Reading an antibody interface with FlgM

The starting design was an antibody Fv that sat against a mostly helical surface of its target, an anti-sigma-28 factor FlgM C-terminal domain-containing protein from Pseudomonadota. Every structure and outcome here reflects a computed view of the interface, not a laboratory measurement.

Target sequence: MAQQMGSGEIADLVHQMEQSEDDPRRCYALVKQRISEFRQSGYAIPDDLVRMERALMVECMQASQGR

Starting design: VH: EVQLVESGGGLVQPGGSLRLSCAASGFTFSNYSMNWVRQAPGKGLEWVSYIFKYGALEYYADSVKGRFTISRDNAKNSLYLQMNSLRAEDTAVYYCARLARKSGSGYYFDHWGQGTLVTVSS VL: DIQLTQSPSSLSASVGDRVTITCQASQDKNGPPNWYQQKPGKAPKLLIYDTNKLYTGVPSRFSGSGSGTDFTFTISSLQPEDIATYYCQQHDYFPRTTFGGGTKVEIK

Predicted structure:
């Protein structure tokens, strides 16, 4: 059965992303890796992570086109 | 020079809604996570909400969770706070604050706007 | 959530006096504290970050120190323009953060 992880797990990911370079592709990779870990462990993927993945994909497209 | 300018404050009745804006200039807005901090009259500072620099991830103080929504539009260099179901205890000056970090350091708010007053009164 | 207890809540001192404000955290695994100055009717302004680092443009009479749960903020020689309320801040589970209750500093 999938289990919901607490907000502390997401807060650790946010801390990691805040420390990354000003490149949304690094943050995108971190979120994708975290989603994969939830999926492999049988835990439910938090909705916040799914929304983050979508938002970061948009940011990566905008950064590659130059703002 | 970094500037943050809040707007949208005013007088509203309990149960009402209000939307605050914070216009950013003088820096690359999308490089910074942003916060709202409030101060009730004669009282101290209270953190309200955080939004990640690329959006999509938001945190709230327990006192406002479910009633307030933080958002940002990086293309417009703007931060927002949608406040619903307002209560008398939400009466405060609301500041937007920029989250900064230098390599190998903690987190701090290096720039603040001048604030906008929200009064919730019958 | 952490709780930050600032002491004293207010103080009066003469120009040239050394002023010390303390901030005590309810637990000790938080991020390093920051200190903000707020003059009457104005927004807060960062003075000290990461316990003891002086923010750009801040006069050297301001300093910070401490470790664990006990932190201090010092004005080495109080000036008339230092009339303000001072707040400490720490993050406990980033991005959540808490401010101290503030210390109002006045000139005798």
């Amino acid at each position: 059965m999938a289990q919901q992880m607490g907000s502390g797990e997401i807060a650790d990911l946010v801390h990691q992303m805040e420390q990354s370079e000003d490149d949304p592709r690094r943050c995108y990779a971190l979120v994708k890796q975290r989603i994969s870990e939830f999926r492999q462990s049988g835990y439910a993927i938090p909705d916040d992570l799914v929304r983050m993945e979508r938002a970061l994909m948009v940011e990566c497209m905008q950064a590659s086109q130059g703002r | 020079e970094v500037q943050l300018v809040e707007s949208g404050g005013g007088l509203v009745q309990p149960g009402g809604s209000l939307r605050l804006s914070c216009a950013a200039s003088g820096f690359t807005f999308s490089n910074y996570s942003m916060n709202w901090v409030r101060q009730a009259p004669g009282k101290g500072l209270e953190w309200v909400s955080y939004i990640f620099k690329y959006g999509a991830l938001e945190y709230y103080a327990d006192s406002v969770k479910g009633r307030f929504t933080i958002s940002r539009d990086n293309a417009k260099n703007s931060l927002y706070l949608q406040m619903n179901s307002l209560r008398a205890e939400d009466t405060a000056v609301y500041y937007c604050a920029r989250l900064a970090r230098k390599s190998g350091s903690g987190y701090y708010f290096d720039h603040w706007g001048q604030g906008t007053l929200v009064t919730v009164s019958s | 959530d952490i709780q930050l207890t600032q002491s004293p809540s207010s103080l009066s001192a003469s120009v040239g006096d050394r002023v010390t404000i303390t901030c005590q955290a309810s637990q000790d695994k938080n991020g390093p504290p920051n200190w903000y100055q707020q003059k009457p009717g104005k927004a807060p302004k960062l003075l000290i970050y990461d316990t003891n680092k002086l923010y750009t443009g801040v006069p050297s009479r301001f300093s910070g120190s401490g470790s664990g749960t006990d932190f201090t903020f010092t004005i080495s020689s109080l000036q008339p323009e230092d009339i303000a309320t001072y707040y400490c801040q720490q993050h406990d589970y980033f991005p959540r953060t808490t401010f101290g209750g503030g210390t109002k500093v006045e000139i005798k």

Residues are numbered sequentially along each chain, not by an antibody scheme. The second heavy-chain loop, CDR-H2, supplied most of the contact. Its Y50, F52, Y54, A56 and L57 covered a largely nonpolar target patch that included V14, M17, P24, C27, M52 and L56, while its E58 formed a salt bridge with target R51. Target E18 took hydrogen bonds from heavy-chain S33 and Y50 and was flanked by the rings of heavy-chain F52 and Y107 and light-chain F94. Each design was made from and compared with the best so far, called the baseline.

The first design combined heavy-chain N31D and F52M. N31 had rested against target D22, and F52 against target M17, E18 and C27. The variant gave a loss in predicted affinity and was set aside. The new aspartate put a negative charge beside target D22, and the methionine retained only the contact with target M17. Charge repulsion and thinner packing were both plausible causes, but the pair did not separate them.

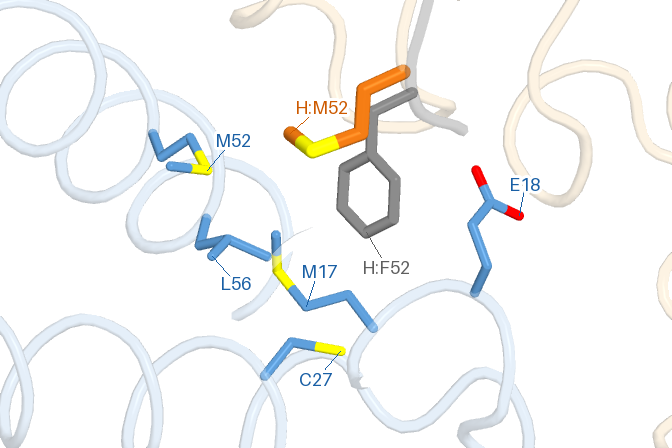
Heavy-chain F52M is shown with the old side chain in gray, the new one in orange, and target M17, E18, C27, M52 and L56 in blue. These views use one predicted model apiece and draw its polar contacts as dashes; the text counts only contacts that most of the models share.

Heavy-chain S30R and A56G came next. S30 had hydrogen-bonded to target R67, while A56 had lain against target M52 and bonded through its backbone to target R51. Modelled affinity improved, and this design became the baseline. The arginine formed a salt bridge with target E59, and the glycine only grazed the helix bearing target R51 and M52. The gain could have come from the charge pair, from the room and backbone freedom that glycine allows, or from both.

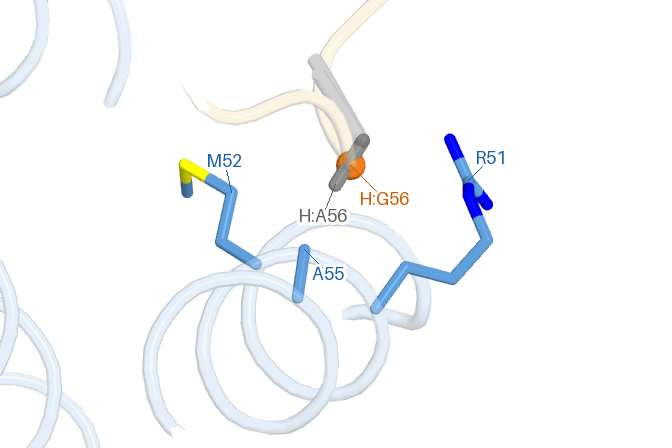
Heavy-chain A56G is shown beside target R51, M52 and A55.

In CDR-H3, heavy-chain L99T and S105T changed residues that had only brushed target E18 and Q19, respectively. So edited, the antibody was expected to bind about as strongly, and the baseline stayed. The threonines made similarly faint contact, with target E18 and H15. Elsewhere heavy-chain F52 gained packing while the salt bridges to target E59 and R51 disappeared, so gains and losses may have offset each other.

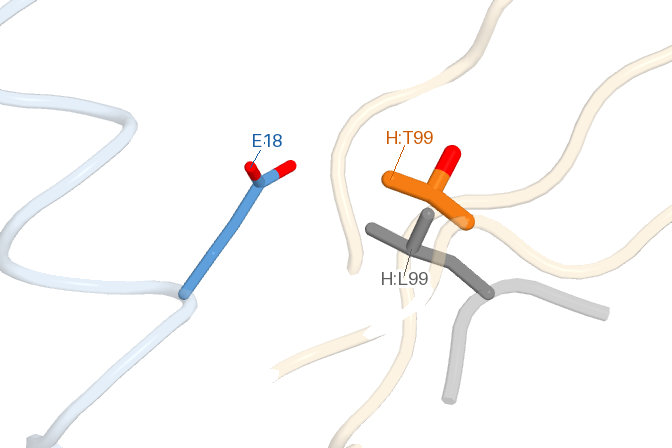
Heavy-chain L99T is shown beside target E18.

Heavy-chain Y54M was paired with light-chain F94L. The tyrosine had covered target P24, C27, L56 and E59, and the phenylalanine, in CDR-L3, had met target V14 and E18. The result was near parity in predicted affinity, and neither mutation was kept. Methionine reached the same residues as tyrosine, suggesting that a long nonpolar side chain could stand in for that ring. The leucine lay against target S7 instead of the old partners.

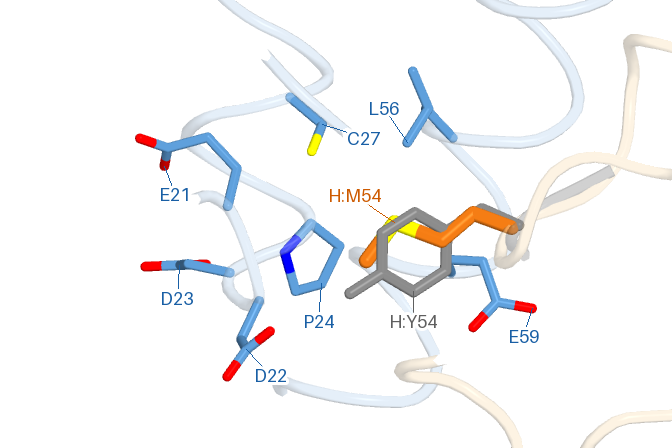
Heavy-chain Y54M is shown with target residues including P24, C27, L56 and E59.

Heavy-chain F52Y added a hydroxyl to the ring that lay against target M17 and E18 in the baseline. Computed affinity worsened sharply, and the mutation was dropped. The tyrosine kept both contacts and even hydrogen-bonded to the backbone of target M17, so the contacts did not explain the loss. One possibility was that a snug site could not comfortably bury an extra polar group.

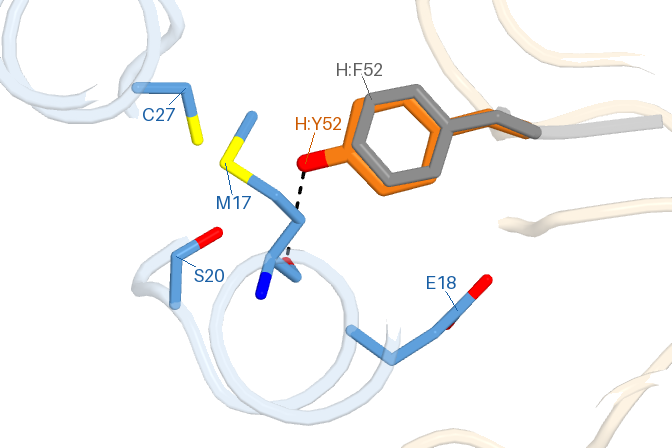
Heavy-chain F52Y is shown among target M17, E18, S20 and C27.

Heavy-chain Y107H altered a CDR-H3 tyrosine that had hydrogen-bonded to target H15 and Q19 and pressed against target H15 and E18. With this mutation the antibody was predicted to bind less strongly, so tyrosine stayed. Histidine held on to target H15 alone. Its shorter side chain probably could not span the neighboring helical turns as tyrosine had.

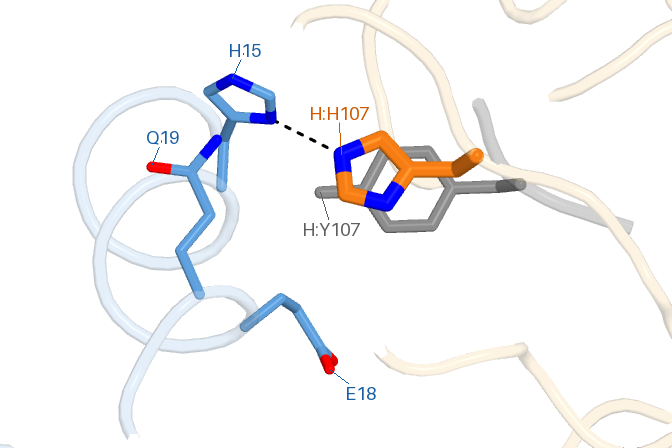
Heavy-chain Y107H is shown against target H15, E18 and Q19.

Another design joined heavy-chain Y50H with Y107F. Y50 had hydrogen-bonded to target E18, and Y107 to target H15 and Q19. The pair brought a loss in predicted affinity and was not kept. The histidine scarcely reached target E18, while the phenylalanine lay along target H15, E18 and Q19 without hydrogen bonds. This suggested that the tyrosine hydroxyls were useful, although the cost could not be assigned to either one.

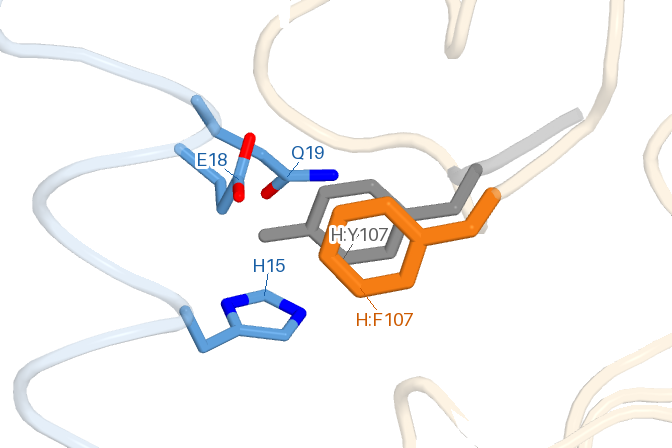
Heavy-chain Y107F is shown against target H15, E18 and Q19.

Heavy-chain Y59V and R101G were tried together. Y59 had skimmed target I10 and A11, and R101, in CDR-H3, had formed a salt bridge with target D22. Modelled affinity was roughly maintained, leaving the baseline unchanged. The valine had no steady partner, and the glycine only brushed target E18 and Q19. Neighboring heavy-chain K102 took over the salt bridge, which may have covered for the missing arginine.

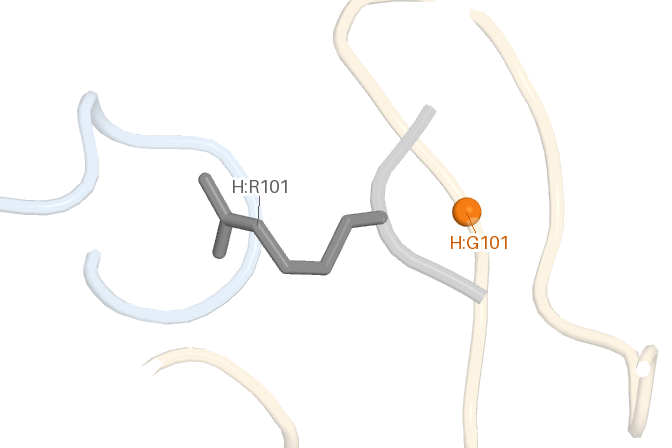
Heavy-chain R101G is shown with the old binder laid onto the new pose and no target residue close enough to draw.

Heavy-chain Y59V was then made alone, removing the CDR-H2 ring near target I10 and A11. The antibody was again expected to bind about as strongly, and the mutation was not adopted. Valine once more found no lasting contact, which implied that the tyrosine's light touch had contributed little.

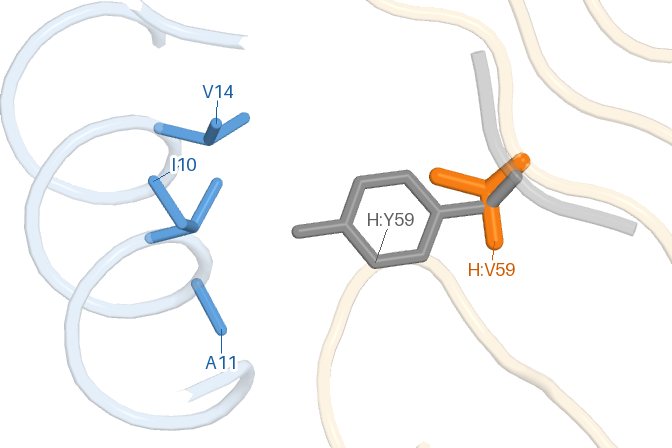
Heavy-chain Y59V is shown near target I10, A11 and V14.

Heavy-chain L57V shortened a CDR-H2 side chain that had touched target V14, D48 and M52. The variant gave a gain in predicted affinity and became the baseline. Valine kept the nonpolar partners, target V14 and M52, and no longer pressed on the charged D48. Heavy-chain Y50 now met target V14, and heavy-chain N74, in the framework, met target E59. The smaller side chain may have let the surrounding surface settle more closely.

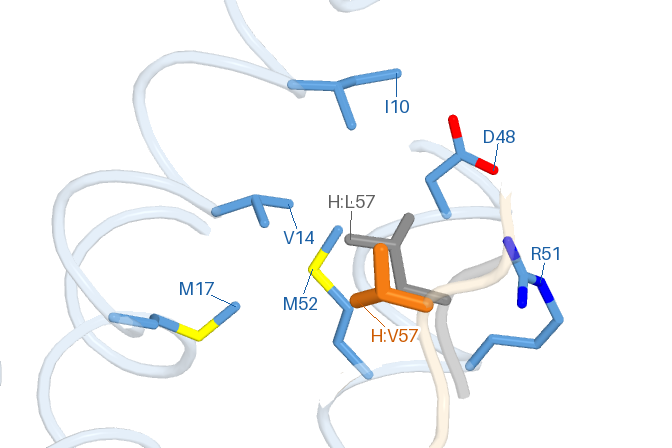
Heavy-chain L57V is shown with target residues including V14, D48 and M52.

Heavy-chain R30V and Y59F followed. In this baseline R30, in CDR-H1, only grazed target P24, E59 and A63, and Y59 still skimmed target I10 and A11. Computed affinity improved, and both mutations were carried forward. The valine made only faint contact with target E59, but the phenylalanine settled onto target I10 and A11, and heavy-chain K53 gained a salt bridge with target D22. A ring without a hydroxyl plausibly suited those nonpolar side chains, though neither mutation was tested alone. Arginine was evidently dispensable at heavy-chain position 30.

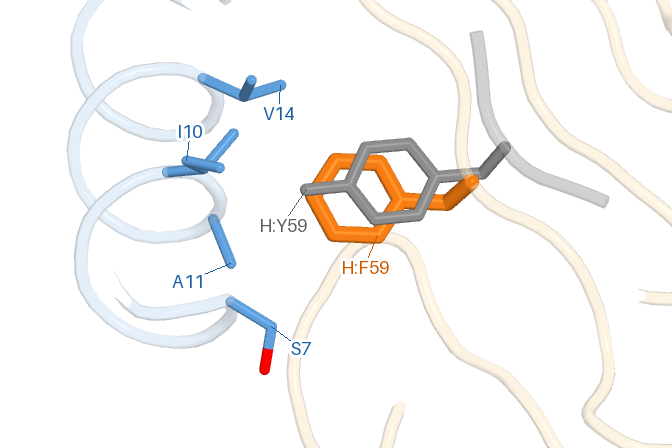
Heavy-chain Y59F is shown near target S7, I10, A11 and V14.

Light-chain F94T replaced a ring that now rested on target H15 and E18. So changed, the antibody was predicted to bind less strongly, and phenylalanine was retained. Threonine touched target A11 instead. Some contacts formed elsewhere, but light-chain Y93 lost its hold on target G8, and heavy-chain Y107 lost its hydrogen bond to target Q19. Since leucine had been tolerated in an earlier pair, threonine was perhaps too small or too polar to support its neighbors.

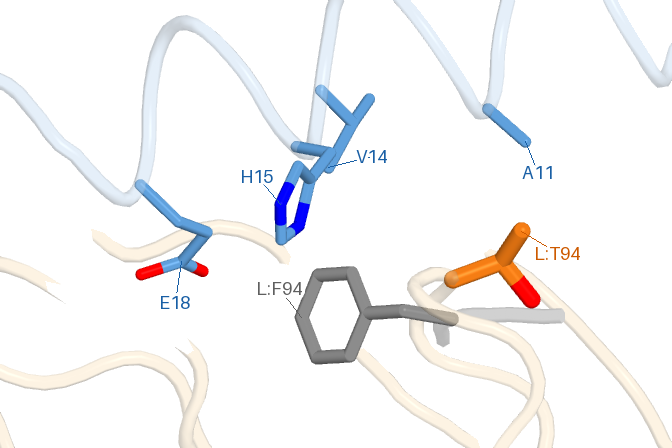
Light-chain F94T is shown beside target A11, V14, H15 and E18.

Heavy-chain G56F was combined with light-chain F94T. The glycine had bonded through its backbone to target R51, and the light-chain ring had met target H15 and E18. The outcome was a loss in predicted affinity, and the baseline stood. The new phenylalanine kept the backbone bond and reached target M17, M52, A55 and L56, while the threonine again touched target A11. However, the salt bridges to target D22 and R51 vanished, as did the contact of heavy-chain Y54 with target C27. The bulk may have displaced CDR-H2, but light-chain F94T had been unfavorable alone, so the new ring's own effect remained uncertain.

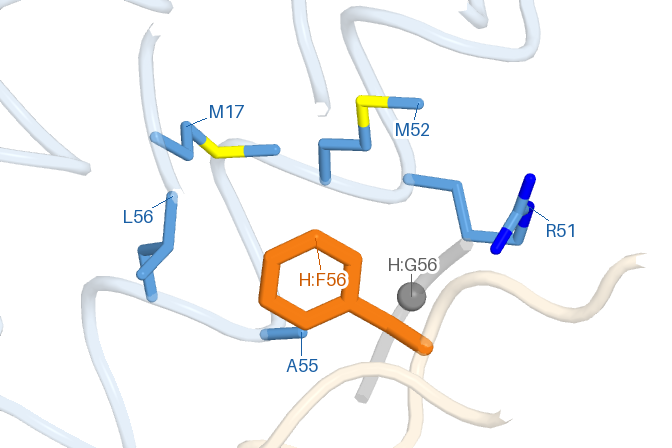
Heavy-chain G56F is shown among target M17, R51, M52, A55 and L56.

Heavy-chain G56S and V57F enlarged adjacent residues, the glycine bonded to target R51 and the valine resting on target V14 and M52. Modelled affinity worsened greatly, and both mutations were discarded. Serine hydrogen-bonded to target R51 and touched M52, while phenylalanine spread across target I10, L13, V14, M17, D48, L49 and M52. Meanwhile heavy-chain K53 lost its salt bridge to target D22, and heavy-chain N74 its hydrogen bond to target E59. More local contact had not made a better design, possibly because the added volume pushed other parts of the interface out of position.

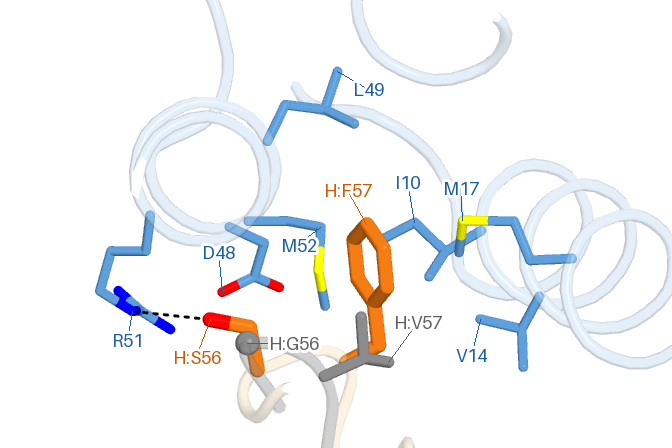
Heavy-chain V57F and G56S are shown with target I10, V14, M17, D48, L49, R51 and M52.

Heavy-chain Y54H was paired with light-chain Y93L. Y54 had covered target P24, C27, L56 and E59 and bonded to the backbone of target D23. Y93 had lain on target G8 and A11, with hydrogen bonds to target D12 and the G8 backbone. This antibody was expected to bind far less strongly and was not kept. Histidine lost target D23 and C27, leucine retained only target A11, and the salt bridge to target D22 and the backbone bond to target R51 also went. Each tyrosine had combined packing with hydrogen bonding, and removing either could have driven the decline.

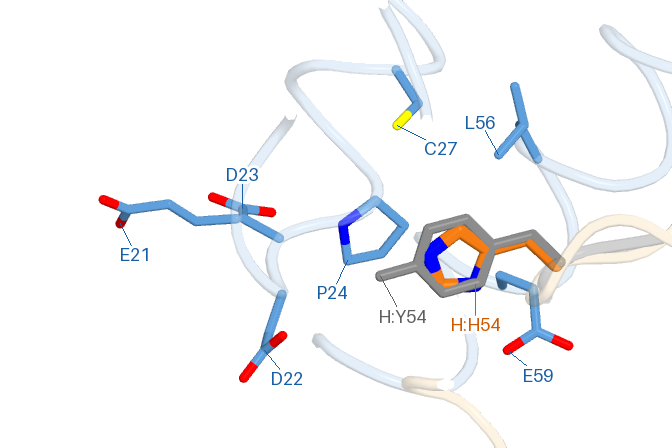
Heavy-chain Y54H is shown with target residues including D23, P24, C27, L56 and E59.

Heavy-chain F52N put a small amide in place of the ring lying against target M17, E18 and C27. The variant gave a large loss in predicted affinity, and the baseline held. Asparagine scarcely reached target M17, and contacts with target G8, A11 and Q19 were lost elsewhere. Taken with the methionine and tyrosine designs, this suggested a site suited to both the shape and the nonpolar character of phenylalanine.

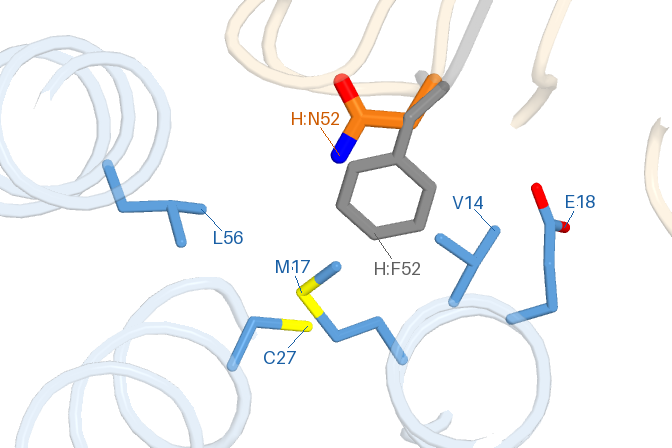
Heavy-chain F52N is shown among target V14, M17, E18, C27 and L56.

The best design overall differed from the start by heavy-chain S30V, A56G, L57V and Y59F. It was predicted to bind far better than the starting design, and its interface was modelled with confidence.

Final design: VH: EVQLVESGGGLVQPGGSLRLSCAASGFTFVNYSMNWVRQAPGKGLEWVSYIFKYGGVEFYADSVKGRFTISRDNAKNSLYLQMNSLRAEDTAVYYCARLARKSGSGYYFDHWGQGTLVTVSS VL: DIQLTQSPSSLSASVGDRVTITCQASQDKNGPPNWYQQKPGKAPKLLIYDTNKLYTGVPSRFSGSGSGTDFTFTISSLQPEDIATYYCQQHDYFPRTTFGGGTKVEIK

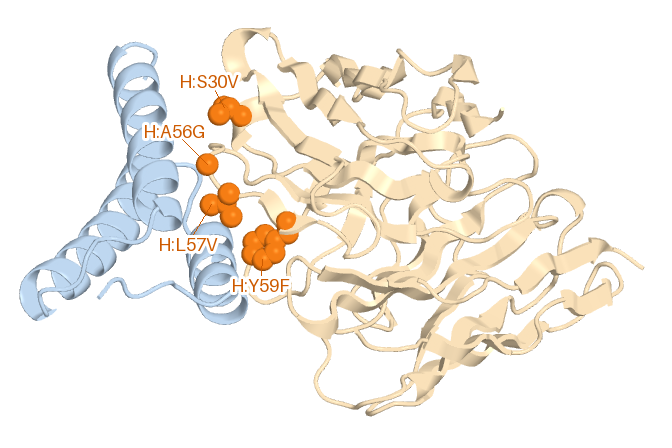
The whole final complex is shown with the target in pale blue, the binder in pale orange, and the side chains that differ from the start as orange spheres.

For this target, the predictions favored an interface centered on heavy-chain CDR-H2. That meant phenylalanine at 52 against target M17, E18 and C27, and tyrosine at 54, or possibly methionine, across target P24, C27 and L56. It also meant compact residues at 56 and 57, namely glycine and valine, with a nonpolar ring at 59 over target I10 and A11. The glycine and that ring were each supported only as part of a pair.

Around this core, the favored design had hydroxyls on heavy-chain S33 and Y50 for target E18, on heavy-chain Y107 for target H15 and Q19, and on light-chain Y93 near target G8 and D12. It kept a sizeable nonpolar side chain at light-chain 94, and heavy-chain K53 and E58 matched the charges of target D22 and R51. The predictions argued against polar groups at heavy-chain 52, histidine at heavy-chain 107 and threonine at light-chain 94. Less certainly, they also disfavored an acid beside target D22, loss of the hydrogen-bonding tyrosines, and extra bulk at heavy-chain 56 and 57.